The binder covered a mixed surface on a polymerase beta nucleotidyltransferase domain-containing protein from Planctomycetota: a helix bearing aromatic and charged side chains, a largely hydrophobic strand, and the loops and short helical stretch around them. It was a three-helix minibinder of 69 residues that faced the target with its first two helices.

Target sequence: MVATREQAIEITGKTKEALEKIYGKRLRMVCLYGSAARGQLHQDSDIDIAVILDRITDRFEEYERISQIGSDMSLSYDTLVSFLLVSESDYQNGRFAVHRIIKKEGIPA

Starting binder: SAREELFEMVEEFAEYVDRRRSAGASEEELEKDLAKFKAYMRGFARAYRLDRRVLESALAALDEILERR

Predicted structure:
Amino acid sequence: MVATREQAIEITGKTKEALEKIYGKRLRMVCLYGSAARGQLHQDSDIDIAVILDRITDRFEEYERISQIGSDMSLSYDTLVSFLLVSESDYQNGRFAVHRIIKKEGIPA
Amino acid sequence: SAREELFEMVEEFAEYVDRRRSAGASEEELEKDLAKFKAYMRGFARAYRLDRRVLESALAALDEILERR
């Protein structure tokens, strides 16, 4: 159920490798955040991964392109991997609190 | 606000369903899309620390969109 922090970092790196094949230059950053990044994983924690793309025009179409990667990682590591899609501009501008948290606490792959 | 973003995503799903149906997607394919998008919305709500009741309302709205024909 619960991944270690080291496993969460490993998952983030493997996620980046897979996403690079899909997105190429559009992929600006892949970043572990949330409880795993803070070292506060517990029994029901998801592994939270932010996927920063150059721009996002349709979140559900982008998610459909990547959802299988999340499912594959969740199965392989017996945990729940959760993606958050973020545009580069929202990340840079810190539009919402979660974007500022990613900038402050995130562990980039 | 993040609450407004969540309900914008509900409207985006409605448009997505319309596009997919117009393109010939089956209801079975749309049910699979629904499950994926619910999982994404749960993660979104957690990331933005949205109230559980707000999330449940948005998820119910997704169900209703797919049930309308």

Every structure and outcome here came from computational prediction, and none was measured at the bench. Each trial mutated the best binder so far, called the template, and was compared with it. Mutations were carried forward only when computed binding went up.

## Trial 1: Phe37Arg

Phe37, in the binder's second helix, lay against the target's Phe60 and Tyr63. With arginine there, computed binding went down. The variant could not be placed reliably on the target, but the likely cost was putting a charge where a nonpolar ring had met other rings.

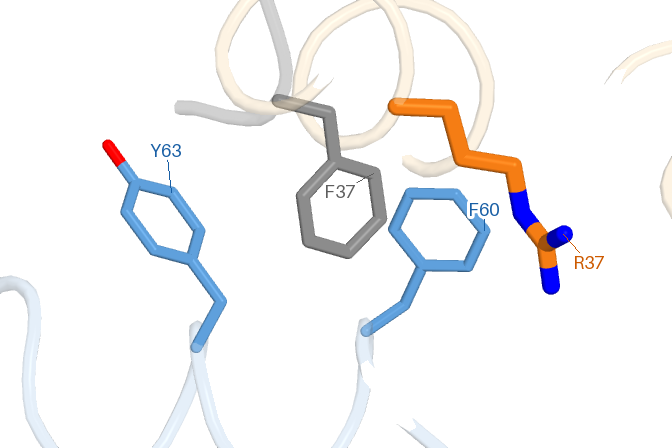
Phe37Arg beside target Phe60 and Tyr63, with the old side chain gray, the new one orange and target residues blue. Here and below, any dashes link polar atoms that lie close in one sampled model; some don't hold up in repeat predictions, and the text doesn't count them.

## Trial 2: Tyr48Val

At the end of helix 2, Tyr48 touched target Leu84, Phe96 and Val98 and hydrogen-bonded to His99. Changing it to valine left computed binding about level. Valine kept only Val98, with some repacking elsewhere, which suggested that the tyrosine's bulk and hydrogen bond were dispensable.

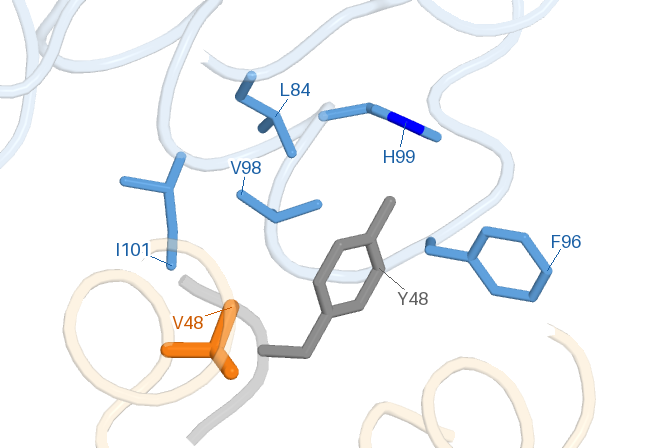
Tyr48Val among target Leu84, Phe96, Val98 and His99.

## Trial 3: Glu8Lys

Lysine reversed the charge of Glu8, a helix 1 residue that only grazed target Arg59. The predicted effect was neutral. The lysine found no lasting partner, and the design tolerated losing the salt bridge from binder Glu12 to Arg59 and the contact from binder Glu5 to target Phe96.

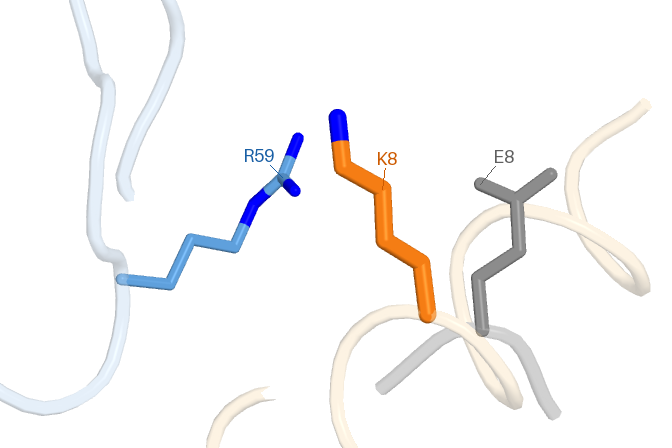
Glu8Lys near target Arg59.

## Trial 4: Ala2Arg, Arg46Leu and Tyr48Phe

Ala2, early in helix 1, brushed target Phe96. In helix 2, Arg46 formed salt bridges with target Asp46 and Asp48 and a hydrogen bond to Ser82, while Tyr48 covered the patch around Val98. Mutating all three had a negative predicted effect, and no dependable binding mode emerged. Taking a positive charge away from the aspartates was a plausible cause, though no mutation could be singled out.

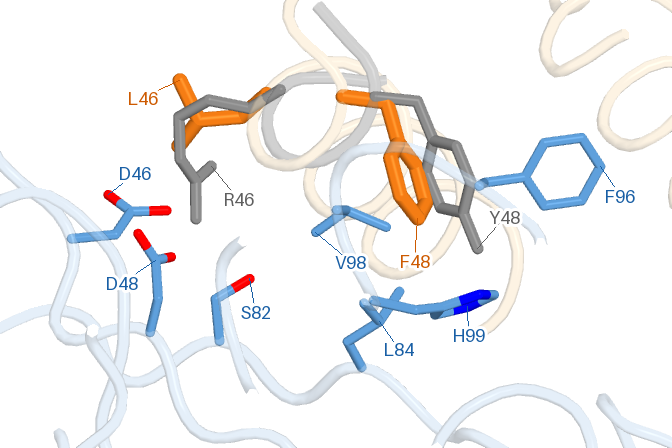
Tyr48Phe and Arg46Leu overlaid on the template's pose, near target Asp46, Asp48, Leu84 and His99.

## Trial 5: Tyr48His

Tyr48, still in contact with target Leu84, Phe96, Val98 and His99, became histidine. Computed binding went up, and this variant became the template. The smaller ring rested on Phe96 and Val98, giving up Leu84 and the hydrogen bond to His99. A compact ring may have suited the site while retaining the Phe96 contact that valine lost, but the contacts alone did not explain the gain.

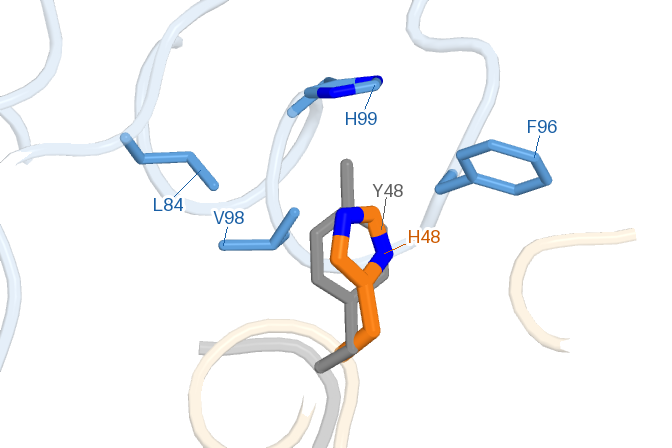
Tyr48His with target Leu84, Phe96, Val98 and His99.

## Trial 6: Phe44Asp

Aspartate replaced Phe44, which made only glancing contact from helix 2 with target Arg59 and Leu84. The predicted effect was strongly negative, and the binder's placement became uncertain. The ring may have filled a sheltered space between the binder's core and the interface, where a carboxylate would be costly to bury.

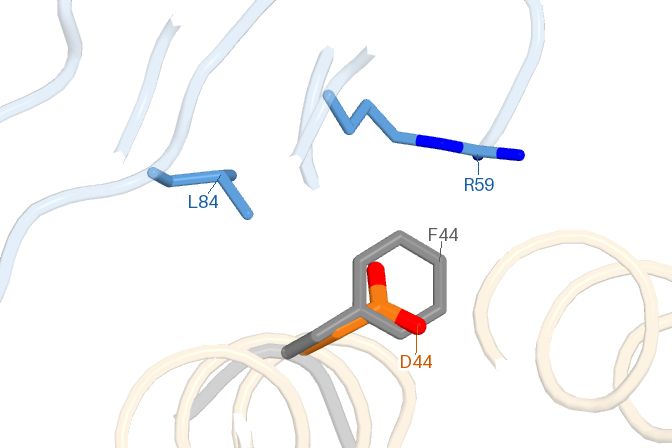
Phe44Asp overlaid on the template's pose, beside target Arg59 and Leu84.

## Trial 7: Ala2Ile, Tyr40Leu and Arg46Asn

Tyr40, midway along helix 2, pressed against target Tyr63 and Leu85 and hydrogen-bonded to the Leu85 backbone. It was mutated along with Ala2, near target Phe96, and Arg46, the partner of the target's aspartates. Computed binding went down sharply.

Ile2 reached Phe96 and Leu40 met target Arg59 and Tyr63, but the backbone bond was gone and Asn46 held nothing. Binder Phe13 and Phe37 also lost aromatic contacts. The missing polar anchors probably contributed, in unknown shares.

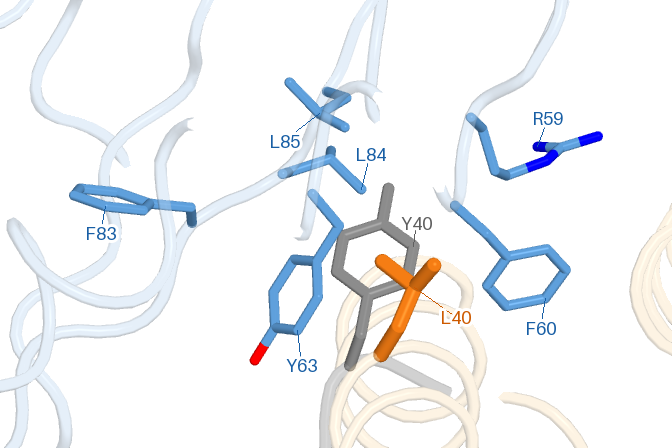
Tyr40Leu with target Arg59, Tyr63, Leu85 and their neighbors.

## Trial 8: Ser1Asn, Glu5Tyr and Ala47Arg

The binder's terminal Ser1 skimmed target Phe96, and Glu5 in helix 1 lay on that ring while pairing with Arg59 and Arg95. Ala47 in helix 2 sat against target Leu84. Together the mutations had a large negative predicted effect, leaving no trustworthy model of the complex. Lost salt bridges, an arginine crowded against Leu84, or both could have been responsible.

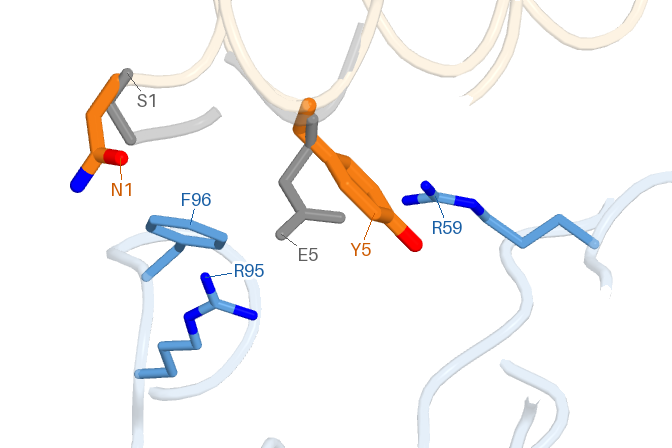
Glu5Tyr and Ser1Asn overlaid on the template's pose, with target Arg59, Arg95 and Phe96.

## Trial 9: Ala47Ile

Here Ala47 alone changed, from a methyl group against target Leu84 to a branched isoleucine. Computed binding went down a long way. Ile47 touched both Leu84 and Val98, but binder Tyr40 lost its backbone hydrogen bond and binder Arg19 its salt bridge to target Glu61. The extra bulk seemed to shift the binder, trading distant polar interactions for local packing.

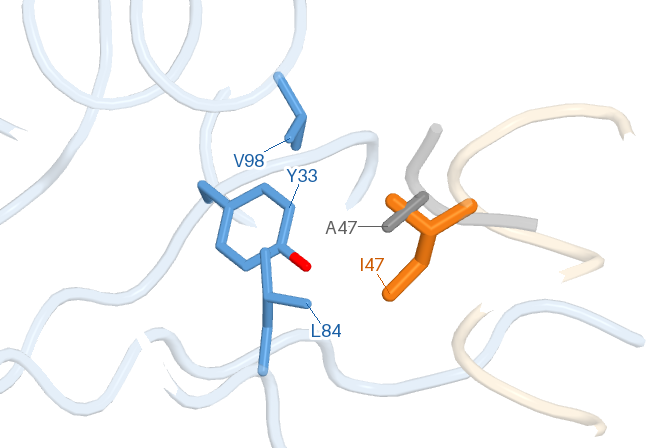
Ala47Ile near target Tyr33, Leu84 and Val98.

## Trial 10: Gly43Ile

Isoleucine replaced Gly43, a helix 2 residue that scarcely reached target Ser82. The predicted effect was positive, and Ile43 joined His48 in the template. The new side chain settled onto Ser82 and Leu84, although binder Phe37 let go of target Tyr63. It probably filled empty space over the strand, and replacing a flexible glycine may also have steadied the helix.

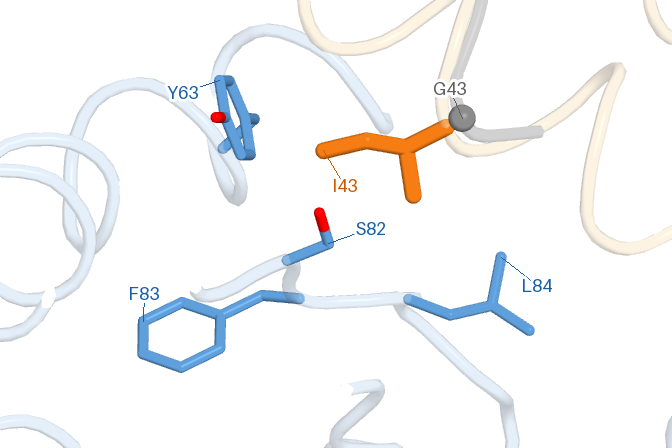
Gly43Ile with target Tyr63, Ser82, Phe83 and Leu84.

## Trial 11: Glu12Val

Glu12 in helix 1 paired with target Arg59 but also lay near the like-charged Asp58. Substituting valine made little difference to computed binding. Val12 just brushed Asp58, so losing an attraction and a repulsion may have roughly canceled. Elsewhere, binder Arg46 hydrogen-bonded to target Ser82, and binder Arg49 approached target Arg38.

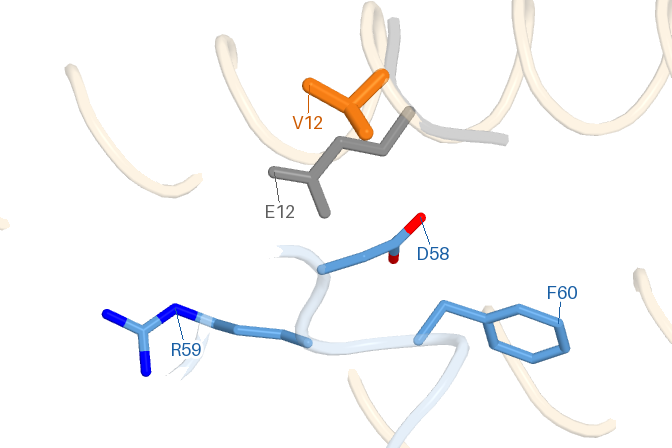
Glu12Val beside target Asp58, Arg59 and Phe60.

## Trial 12: Tyr40Leu, Arg46His and Ala47Met

These mutations all fell in helix 2, where Tyr40 engaged target Tyr63, Leu84 and Leu85, Arg46 held the aspartates, and Ala47 met Leu84. Computed binding went down steeply. The pose was too uncertain to interpret, but leucine could not supply the tyrosine's hydrogen bond, histidine would be mostly uncharged, and methionine would need more room than alanine. Any of these could have mattered.

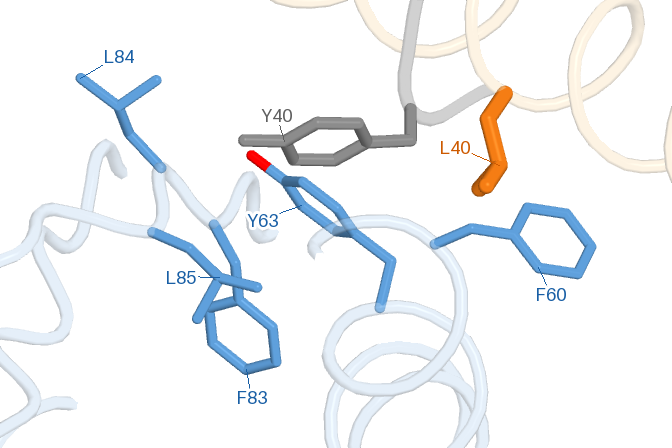
Tyr40Leu among target Phe60, Tyr63, Leu84 and Leu85.

## Trial 13: Asp18Ser, Phe44Trp and Arg49Glu

Neither Asp18 in helix 1 nor Arg49 in the loop after helix 2 had a stable target partner, and Phe44 lightly touched target Arg59 and Leu84. With the three mutations, computed binding went up, and all entered the template.

Trp44 made fuller contact with Leu84, while Ser18 and Glu49 stayed free. Binder Ala2 closed onto target Phe96, and binder Lys36 onto Glu64. The larger ring was an attractive explanation, but it was never tested alone.

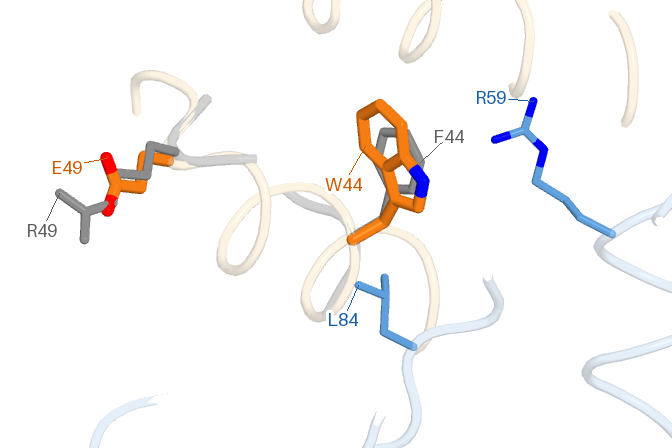
Phe44Trp and Arg49Glu, with target Arg59 and Leu84.

## Trial 14: Ser57Glu

Ser57, on helix 3 and away from the target, became glutamate. The predicted effect was negligible. Glu57 also stayed clear of the interface, presumably why it mattered so little, although binder Tyr16 replaced Met9 and Glu12 against target Phe60.

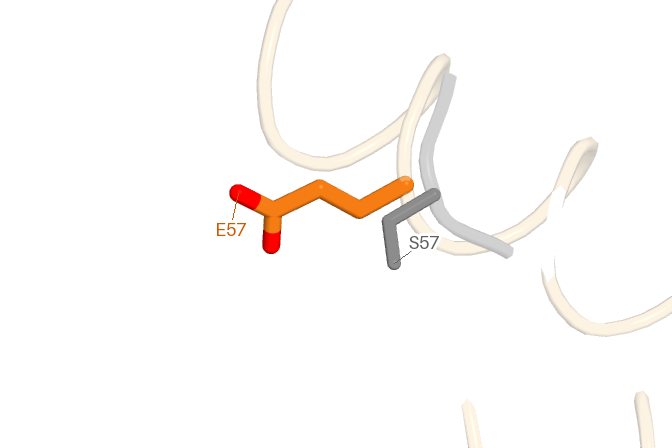
Ser57Glu, with no target residue close enough to draw.

## Trial 15: Ala39Phe

Ala39 in helix 2 had no persistent contact with the target. With phenylalanine in its place, computed binding held steady. The ring only skimmed target Tyr63 and Leu80, and binder Lys36 lost its packing against Glu64. The position seemed too peripheral to bury a large side chain usefully.

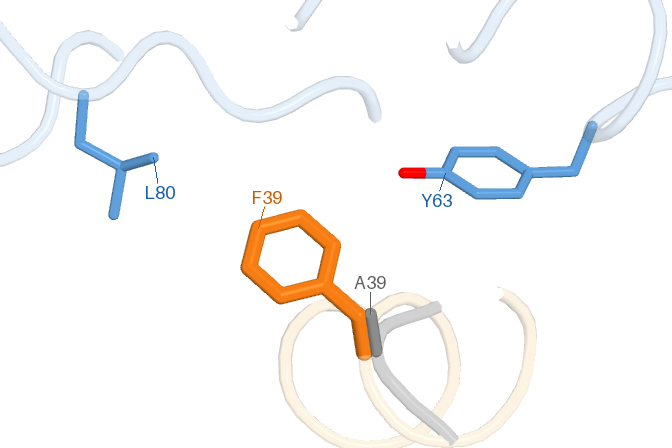
Ala39Phe near target Tyr63 and Leu80.

## Trial 16: Phe13Val, Phe37Tyr and Ile43Leu

Phe13 in helix 1 and Phe37 in helix 2 both leaned on target Phe60, while Ile43 covered Ser82. The predicted effect of changing them together was strongly negative.

Val13 and Tyr37 still touched Phe60, and Leu43 spread across target Ser82, Phe83 and Leu84. However, binder Tyr40 lost its bond to the Leu85 backbone, and binder Arg19 its salt bridge to Asp58. As with Ala47Ile, the binder appeared to sit differently, though which mutation moved it was unresolved.

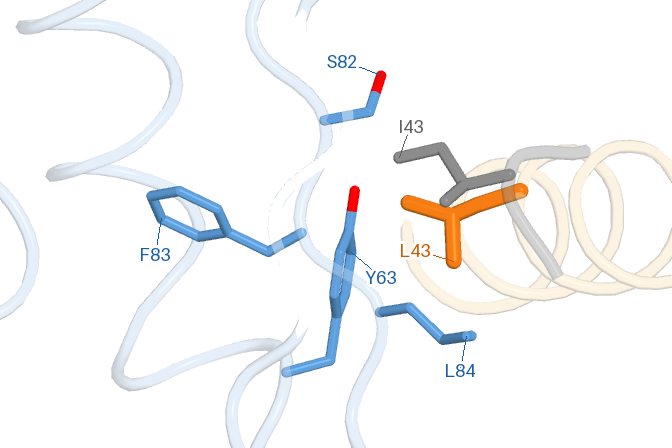
Ile43Leu with target Tyr63, Ser82, Phe83 and Leu84.

## Trial 17: Lys32Arg

Arginine replaced Lys32, an early helix 2 residue with no regular target partner. Computed binding was essentially unchanged. Arg32 found no partner either, and binder Glu12 slipped off target Phe60. Keeping the same charge outside the interface probably disturbed little.

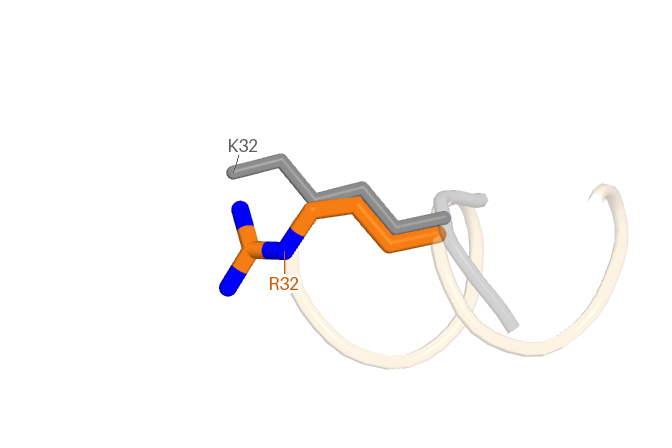
Lys32Arg, with no target residue within drawing range.

## Trial 18: Ala14Arg, Asp51Pro and Ala61Leu

These binder positions lay in helix 1, the loop after helix 2, and helix 3, and none engaged the target. Their combined predicted effect was neutral. The new residues likewise made no lasting target contact, suggesting that the scaffold absorbed them without altering its binding face.

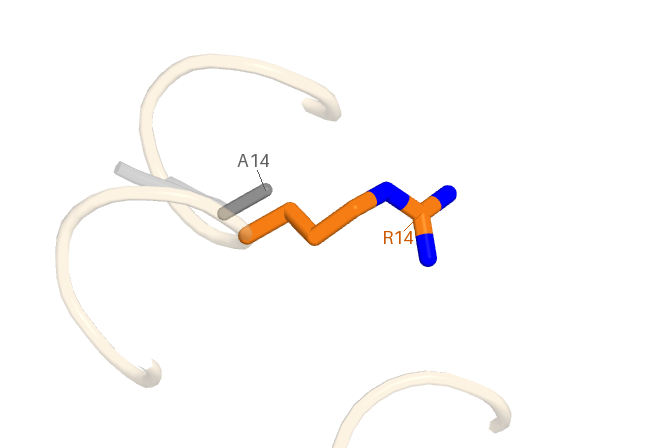
Ala14Arg, with no target residue near enough to show.

## Trial 19: Trp44Gln

Trp44, resting on target Leu84, became glutamine. Computed binding went down heavily. Gln44 hardly reached Leu84, and the packing around target Phe60 reorganized, with binder Tyr16, Asp33 and Lys36 replacing Met9 and Glu12. Taken with Phe44Asp, this suggested that position 44 needed a large hydrophobic side chain, and that even an uncharged polar one was a poor substitute.

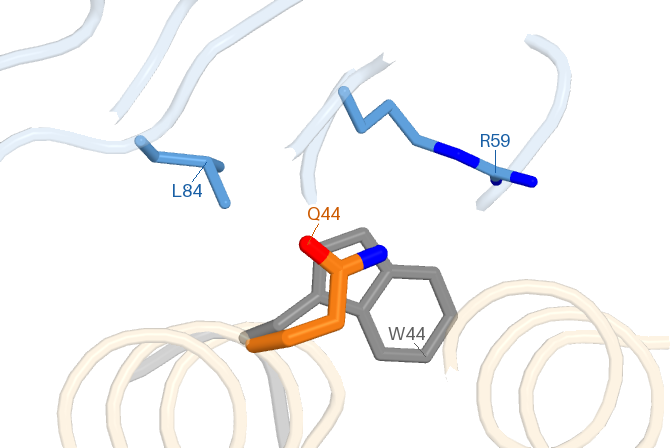
Trp44Gln beside target Arg59 and Leu84.

## The final template

The best design came from trial 13 and carried Asp18Ser, Gly43Ile, Phe44Trp, Tyr48His and Arg49Glu. Its computed binding was far above that of the starting binder, and its interface was predicted with confidence.

Final binder: SAREELFEMVEEFAEYVSRRRSAGASEEELEKDLAKFKAYMRIWARAHELDRRVLESALAALDEILERR

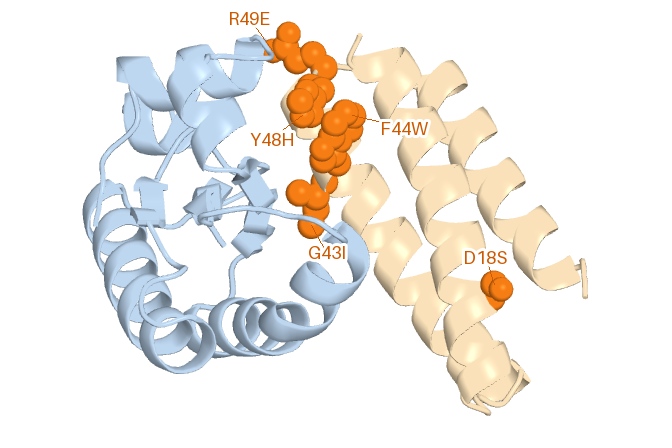
The final complex, with the target pale blue, the binder pale orange and side chains that differ from the start as orange spheres.

## What the predictions favored

Along the target strand from Ser82 to Leu85, the predictions favored a closely fitted hydrophobic face on binder helix 2. That meant isoleucine rather than glycine at 43, a large aromatic at 44 and a small alanine at 47, with histidine at 48 against the target's nearby Phe96 and Val98. Tyrosine at 40 added a hydrogen bond to the Leu85 backbone that several much poorer variants lost, although that residue was never mutated alone.

Around target Phe60, the favored design kept nonpolar Met9, Phe13 and Phe37. Complementary charges lined the rim: binder Glu5 with target Arg59 and Arg95, Arg19 with target Asp58 and Glu61, Lys36 with target Glu64, and Arg46 with target Asp46 and Asp48. Their individual worth was not isolated, and binder Glu12 proved replaceable.

The predictions argued against a charge at binder position 37, polar residues at 44 and bulk at 47, while mutations confined to the periphery achieved little. Added packing was favored where it appeared to fill a gap and left the backbone hydrogen bond and the rim's salt bridges in place.